Researcher: The target is SH3 domain-binding glutamic acid-rich-like protein, from teleost fish.

Target sequence: MVIRVYIASSTPSVAVKKHQQDVVGFLEANQISFQEVDITMLEEQRLWMNQNIPQERRPKRGNPLPPQIFNENHYCGAYEDFFQAKEDNSVLAFLGLGSQSSGKSECQDTWDAESAAL

Starting minibinder: SVEMYLRILEEKSGDPVYRAYLILLRDLYRNLKRAVRNGDERAAREYASAVKYVIEQVEVELENQ

Modelled complex:
């Protein structure tokens, strides 16, 4: 499974730059394997991203703002979705990498909080 | 049509948002013209993609007036 983070390498938006850094920095710090995909310079990748976000999750006007996060062809979400998953300690589940991974400590009482510490 | 957007952005460059777009689009367009002039097809394709992407964002900003 390949996690892809779609980013804009050239953007005047401070918010977009910060959001992209937050996502990439979190994945790197937690040793989650991923690929960055530059939608500024690579039009084919930008078009694919736009076409593969579910229609109901697309903005009403304009193109979706980066970062956009995919697991293979499965849409995981945008920055707000990632931020919420981080707050809920559920980033692995958000990425579709959750309970299938071994090597995590788990609570005996079916708590998932420690497994979502990433 | 890039020159058209540059003129619009210059006219609105008192606003920091439009000024940031102006600076970015000028730089990308200059690189696009250089790539075309040098016959660097890959660079020309990539800078054309970037120019088009920035123009799309400018269009959204203009619609929000």
């Amino acid at each position: 499974m390949v996690i892809r983070v779609y980013i804009a390498s050239s953007t005047p938006s401070v918010a977009v730059k910060k959001h992209q850094q937050d996502v990439v920095g979190f994945l790197e710090a937690n040793q989650i394997s991923f690929q960055e995909v530059d939608i500024t310079m690579l039009e084919e990748q930008r078009l694919w991203m736009n076409q593969n976000i579910p229609q109901e999750r697309r903005p009403k006007r304009g193109n979706p703002l980066p970062p956009q996060i995919f697991n293979e062809n499965h849409y995981c979400g945008a920055y707000e979705d990632f931020f919420q998953a981080k707050e809920d300690n559920s980033v692995l589940a958000f990425l579709g990498l959750g309970s299938q991974s071994s090597g995590k400590s788990e609570c005996q009482d079916t708590w998932d909080a420690e497994s979502a510490a990433l | 049509s890039v020159e058209m957007y540059l003129r619009i952005l210059e006219e609105k460059s008192g606003d920091p948002v439009y000024r940031a777009y102006l600076i970015l689009l000028r730089d990308l367009y200059r690189n696009l013209k250089r790539a075309v002039r040098n016959g660097d097809e890959r660079a020309a394709r990539e800078y054309a993609s970037a120019v088009k992407y920035v123009i799309e964002q400018v269009e959204v900003e203009l619609e929000n007036q």

Modeller: The structures and outcomes discussed here are all computed predictions, unverified by measurement.

Researcher: Assuming the binder's Y53Q variant were built, would it beat the starting design at binding the target?

Modeller: Probably not; it is predicted to fall far short. Y53, on binder helix 3, lies against the target's A8, I39, T40 and R46. With glutamine there, no reliable binding pose emerges. A flexible polar side chain likely cannot replace the ring's broad packing surface.

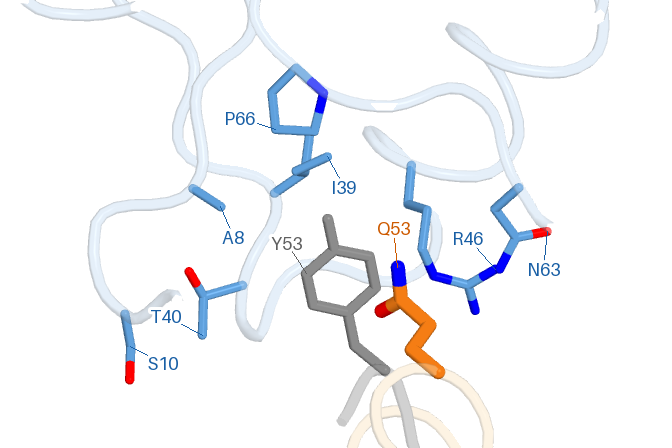
Y53Q, with the old side chain gray, the new one orange, and target residues including A8, I39, T40 and R46 blue. Here and below, any dashes link polar atoms that lie close in one sampled model; a bond that most other predictions lack is treated as absent in the text.

Researcher: I'm worried S49Y+Y53S might wreck binding. Should I be?

Modeller: Yes, binding is predicted to worsen greatly, and the binder's placement becomes uncertain. Its S49 normally nestles against target M41 and E43, hydrogen bonding to target R46 and the backbone of T40 and E43. Tyrosine may crowd that spot while serine gives up the ring at 53, but their effects can't be separated.

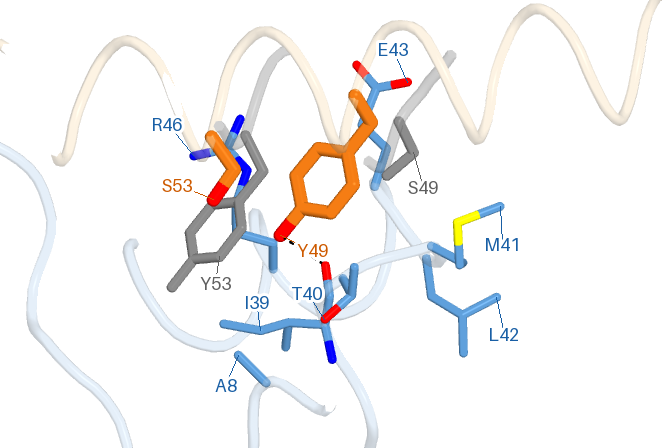
S49Y+Y53S near target A8, I39, T40, M41, E43 and R46.

Researcher: How does S49N+E56H alter the way the binder recognises the target?

Modeller: Predicted recognition worsens sharply, leaving no dependable pose. Both changes replace hydrogen-bonding side chains: the closely fitted serine, and E56, which bonds to target N63. Either could contribute.

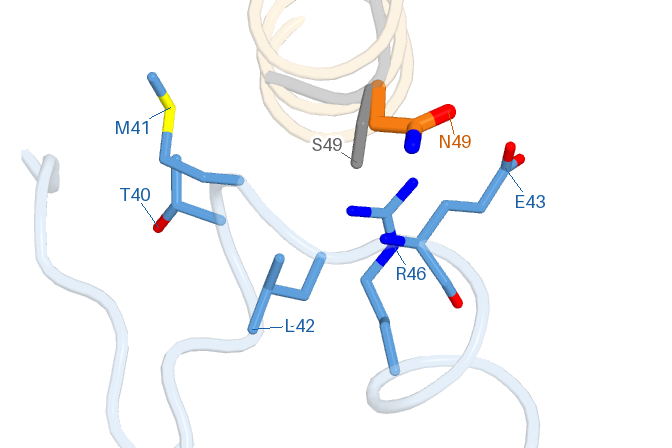
S49N laid onto the earlier design's pose, beside target T40, M41, E43 and R46.

Researcher: Would S49T+Y53D, if built, outdo the starting design?

Modeller: Probably not; it is expected to bind far worse, and its position on the target is unresolved. Threonine keeps a hydroxyl but adds a methyl where space may be tight, while aspartate puts a short, charged group in place of the packing ring.

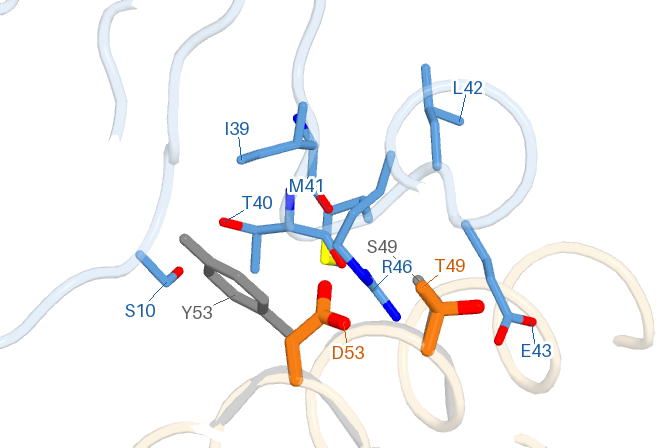
S49T+Y53D overlaid on the earlier pose, with target I39, T40, M41, E43 and R46.

Researcher: Should I worry that Y21F+E46R might spoil binding?

Modeller: No, it is predicted to enhance binding greatly, and this becomes the working design. On helix 2, F21 rests on target P12 as tyrosine does; on helix 3, the binder's new R46 keeps glutamate's contact with target M41. Dropping the hydroxyl may suit the nonpolar proline, and a positive charge may suit a region containing target E43. The contact partners stay the same, though, and neither change can be credited alone.

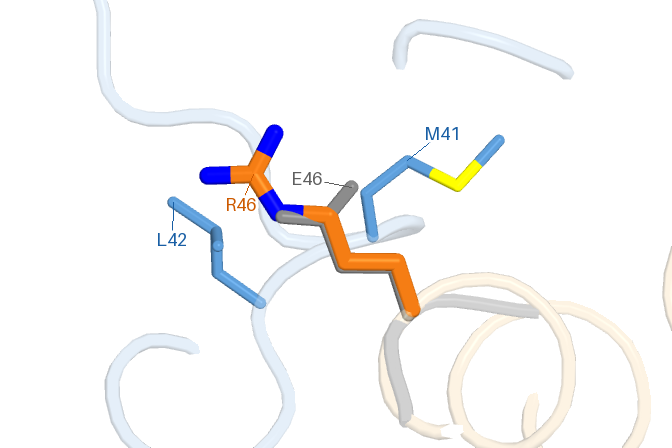
The binder's E46R beside target M41 and L42.

Researcher: What does S49A+A50F do to recognition?

Modeller: It is modelled as far worse than in the working design, with no trustworthy pose. Alanine removes the hydrogen-bonding hydroxyl at 49. Binder A50 touches target M41 and sits close enough to T40 for their backbones to hydrogen bond, so phenylalanine may hold the chains apart.

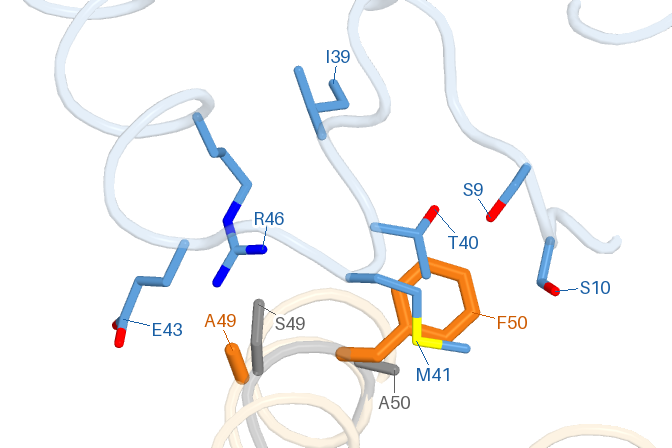
S49A+A50F placed on the earlier pose, near target T40, M41, E43 and R46.

Researcher: Assuming L24Y were built, would it beat the working design?

Modeller: Probably not; the prediction puts it far behind. L24, on binder helix 2, fits against the target loop at S10 and T11. Tyrosine keeps those contacts, reaches target P12 and hydrogen bonds to the backbone of T11. Those additions don't explain the loss; perhaps the ring is too bulky to sit comfortably.

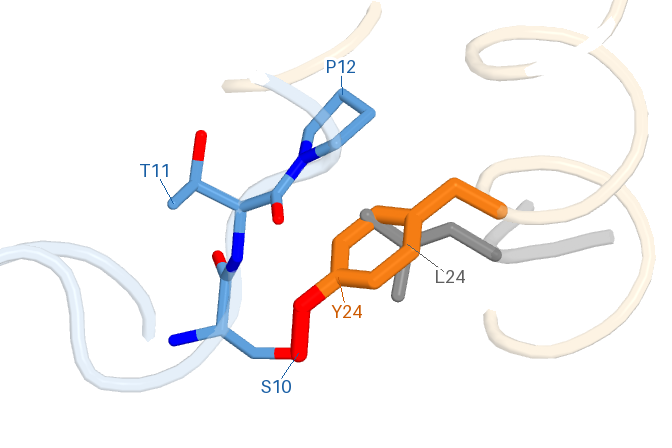
L24Y against target S10, T11 and P12.

Researcher: I'm concerned A20Y+L24H might damage binding. Is that justified?

Modeller: Yes, a large drop is predicted. Binder A20 grazes target P12, and tyrosine only brushes P12 and V14. H24 picks up the same extra contacts as Y24. That fits a poor tolerance for rings at 24, although the change at 20 may also matter.

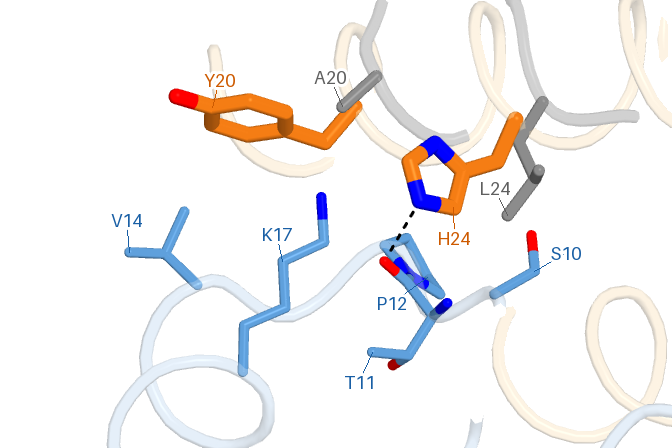
A20Y+L24H with target S10, T11, P12 and V14.

Researcher: How does the binder's R46Y affect recognition?

Modeller: Recognition is predicted to worsen. Both side chains lean on target M41, so the contacts offer no explanation. Arginine's charge or flexibility may be useful here.

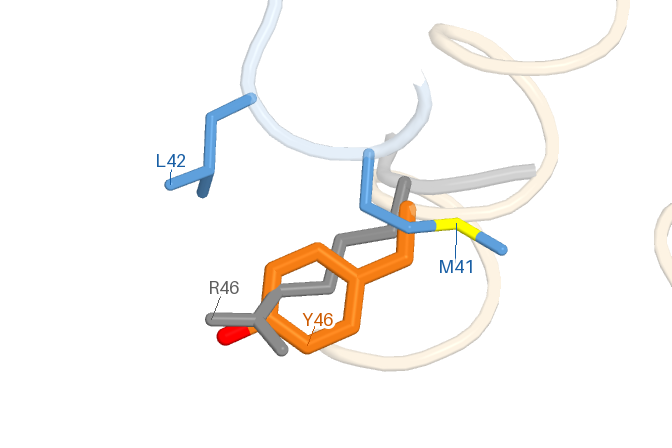
The binder's R46Y beside target M41 and L42.

Researcher: Would an L28V variant bind better than the working design?

Modeller: Most likely, yes, according to the prediction, so L28V joins Y21F+E46R in the working design. This helix 2 position is at the interface's edge: leucine just reaches target M41, while valine skims target S10. Binder A50 also stops packing against target T40, though their backbone hydrogen bond remains. A smaller side chain might help the helices settle, but the contacts give no clear cause.

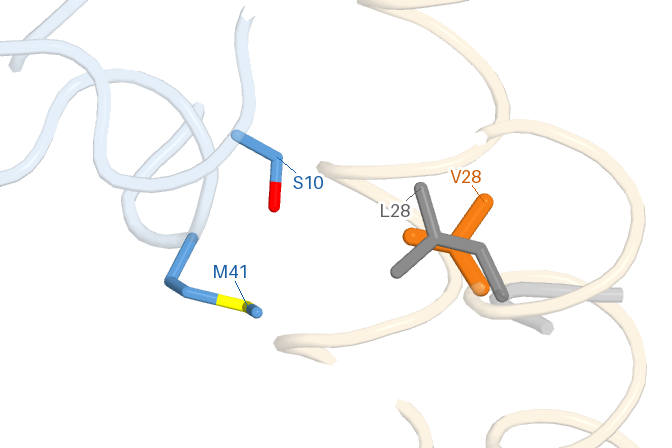
L28V near target S10 and M41.

Researcher: Should I fear for binding with A50L+K52H?

Modeller: Yes, it is expected to weaken greatly, and the binder can't be placed with confidence. Leucine adds bulk where the binder backbone meets target T40. Histidine, shorter and mostly neutral, is unlikely to preserve K52's salt bridge to target E43. Either or both could be responsible.

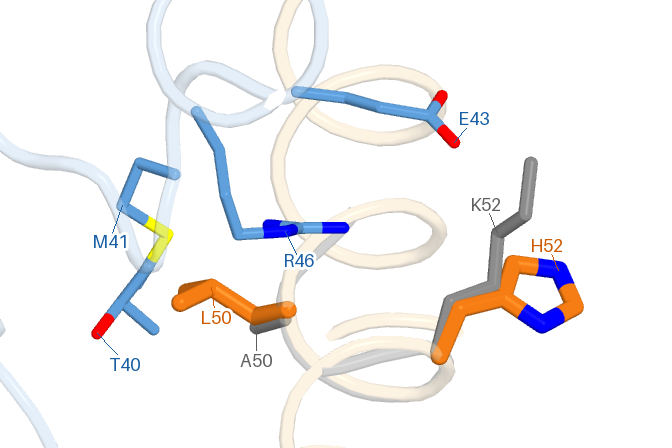
A50L+K52H laid onto the earlier pose, with target T40, M41, E43 and R46.

Researcher: How does Y47D alter recognition?

Modeller: Modelled recognition worsens. Y47, on binder helix 3, lies against target M41, whereas aspartate makes no lasting contact with the target. Aromatic rings pair well with methionine, and losing that cover plausibly explains the decline.

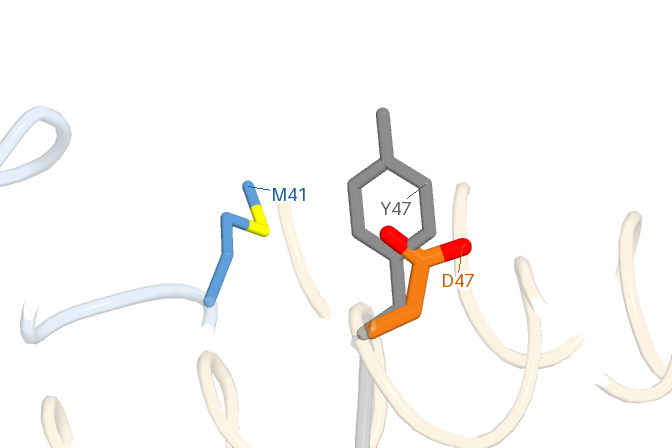
Y47D beside target M41.

Researcher: If L24F were made, would it beat the working design?

Modeller: Probably not; its predicted binding is far weaker. Phenylalanine keeps target S10 and T11 and adds P12, and binder A50 regains its packing against target T40. Since this ring also fares badly, tyrosine's hydroxyl is unlikely to be the main problem at 24. Leucine's shape seems to suit the loop better.

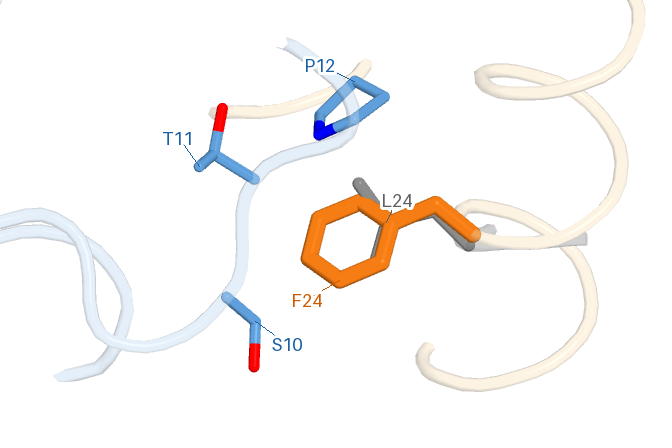
L24F against target S10, T11 and P12.

Researcher: I'm worried E56L might hurt binding. Should I be?

Modeller: Yes, binding is predicted to worsen. The binder's glutamate hydrogen bonds to target N63, while leucine has no polar side-chain group and only grazes it. Binder A50 again packs against target T40, apparently without making up for the lost bond.

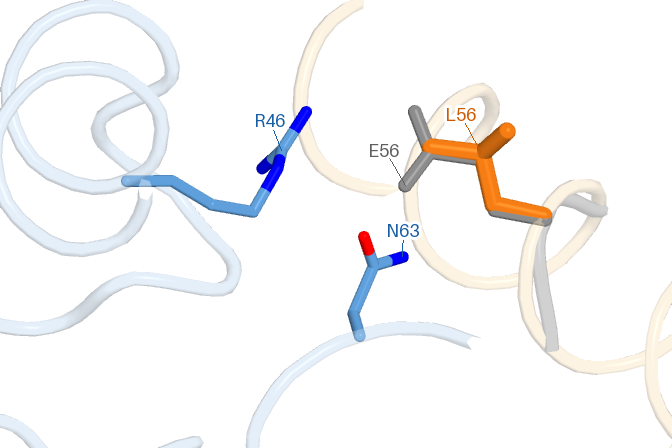
E56L near target R46 and N63.

Researcher: What does E11R do to the way the binder recognises the target?

Modeller: Predicted recognition is essentially unchanged, so the working design keeps E11. Neither side chain at this helix 1 position holds a contact with the target, which probably explains why reversing the charge matters so little.

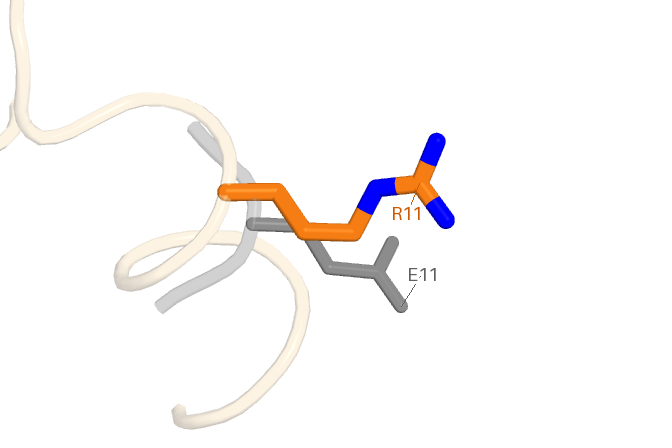
E11R, with no target residue close enough to be drawn.

Researcher: Assuming A20V+S49Y were built, would it surpass the working design?

Modeller: Probably not; it is computed to fall far short, without a convincing pose. Binder A20 only brushes target P12, whereas S49 hydrogen bonds to target T40, E43 and R46. Crowding at 49 is the likelier cause, though this trial doesn't isolate it.

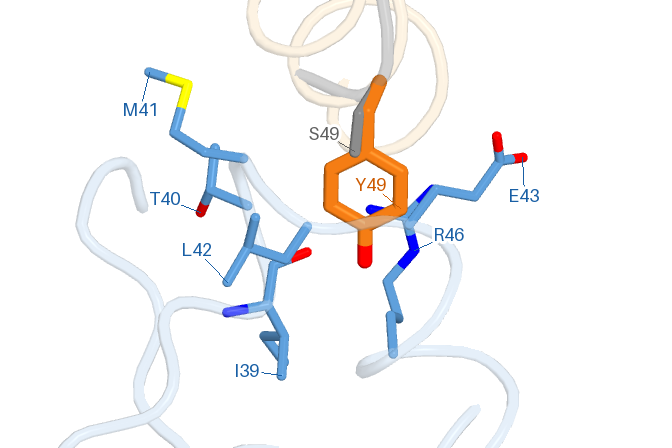
S49Y overlaid on the earlier pose, among target T40, M41, E43 and R46.

Researcher: Which design comes out best overall?

Modeller: The one carrying Y21F+L28V+E46R. It is predicted to bind far better than the starting design, and its interface is modelled with confidence.

Final sequence: SVEMYLRILEEKSGDPVYRAFLILLRDVYRNLKRAVRNGDERAARRYASAVKYVIEQVEVELENQ

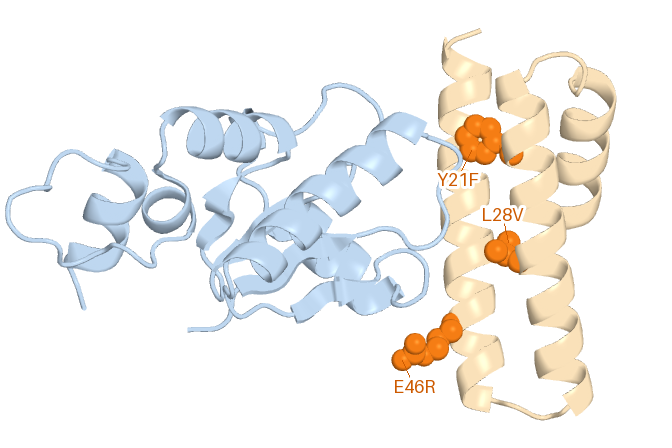
The whole final complex, with the target pale blue, the binder pale orange and the Y21F+L28V+E46R side chains as orange spheres.

Researcher: What does this target want from a binder?

Modeller: The predictions favor a binder whose helix 3 sits close against the target from I39 to R46. That means a small hydrogen-bonding serine at 49, a small alanine at 50 and tyrosine's broad ring at 53. The evidence for 49 and 50 comes only from paired changes.

Around that centre, they favor binder Y47 and R46 against target M41, and a hydrogen-bonding E56 for target N63. Binder K52 and E63 form salt bridges with target E43 and R61 respectively, though neither is tested alone. On helix 2, the favored design has phenylalanine at 21 on target P12, leucine at 24 against target S10 and T11, and the smaller valine at 28.

They argue against rings at binder position 24, even when these add contacts, and against extra bulk at 49 or 50. They also disfavor trading the tyrosines at 47 or 53 for smaller polar residues, or placing tyrosine at 46 or leucine at 56.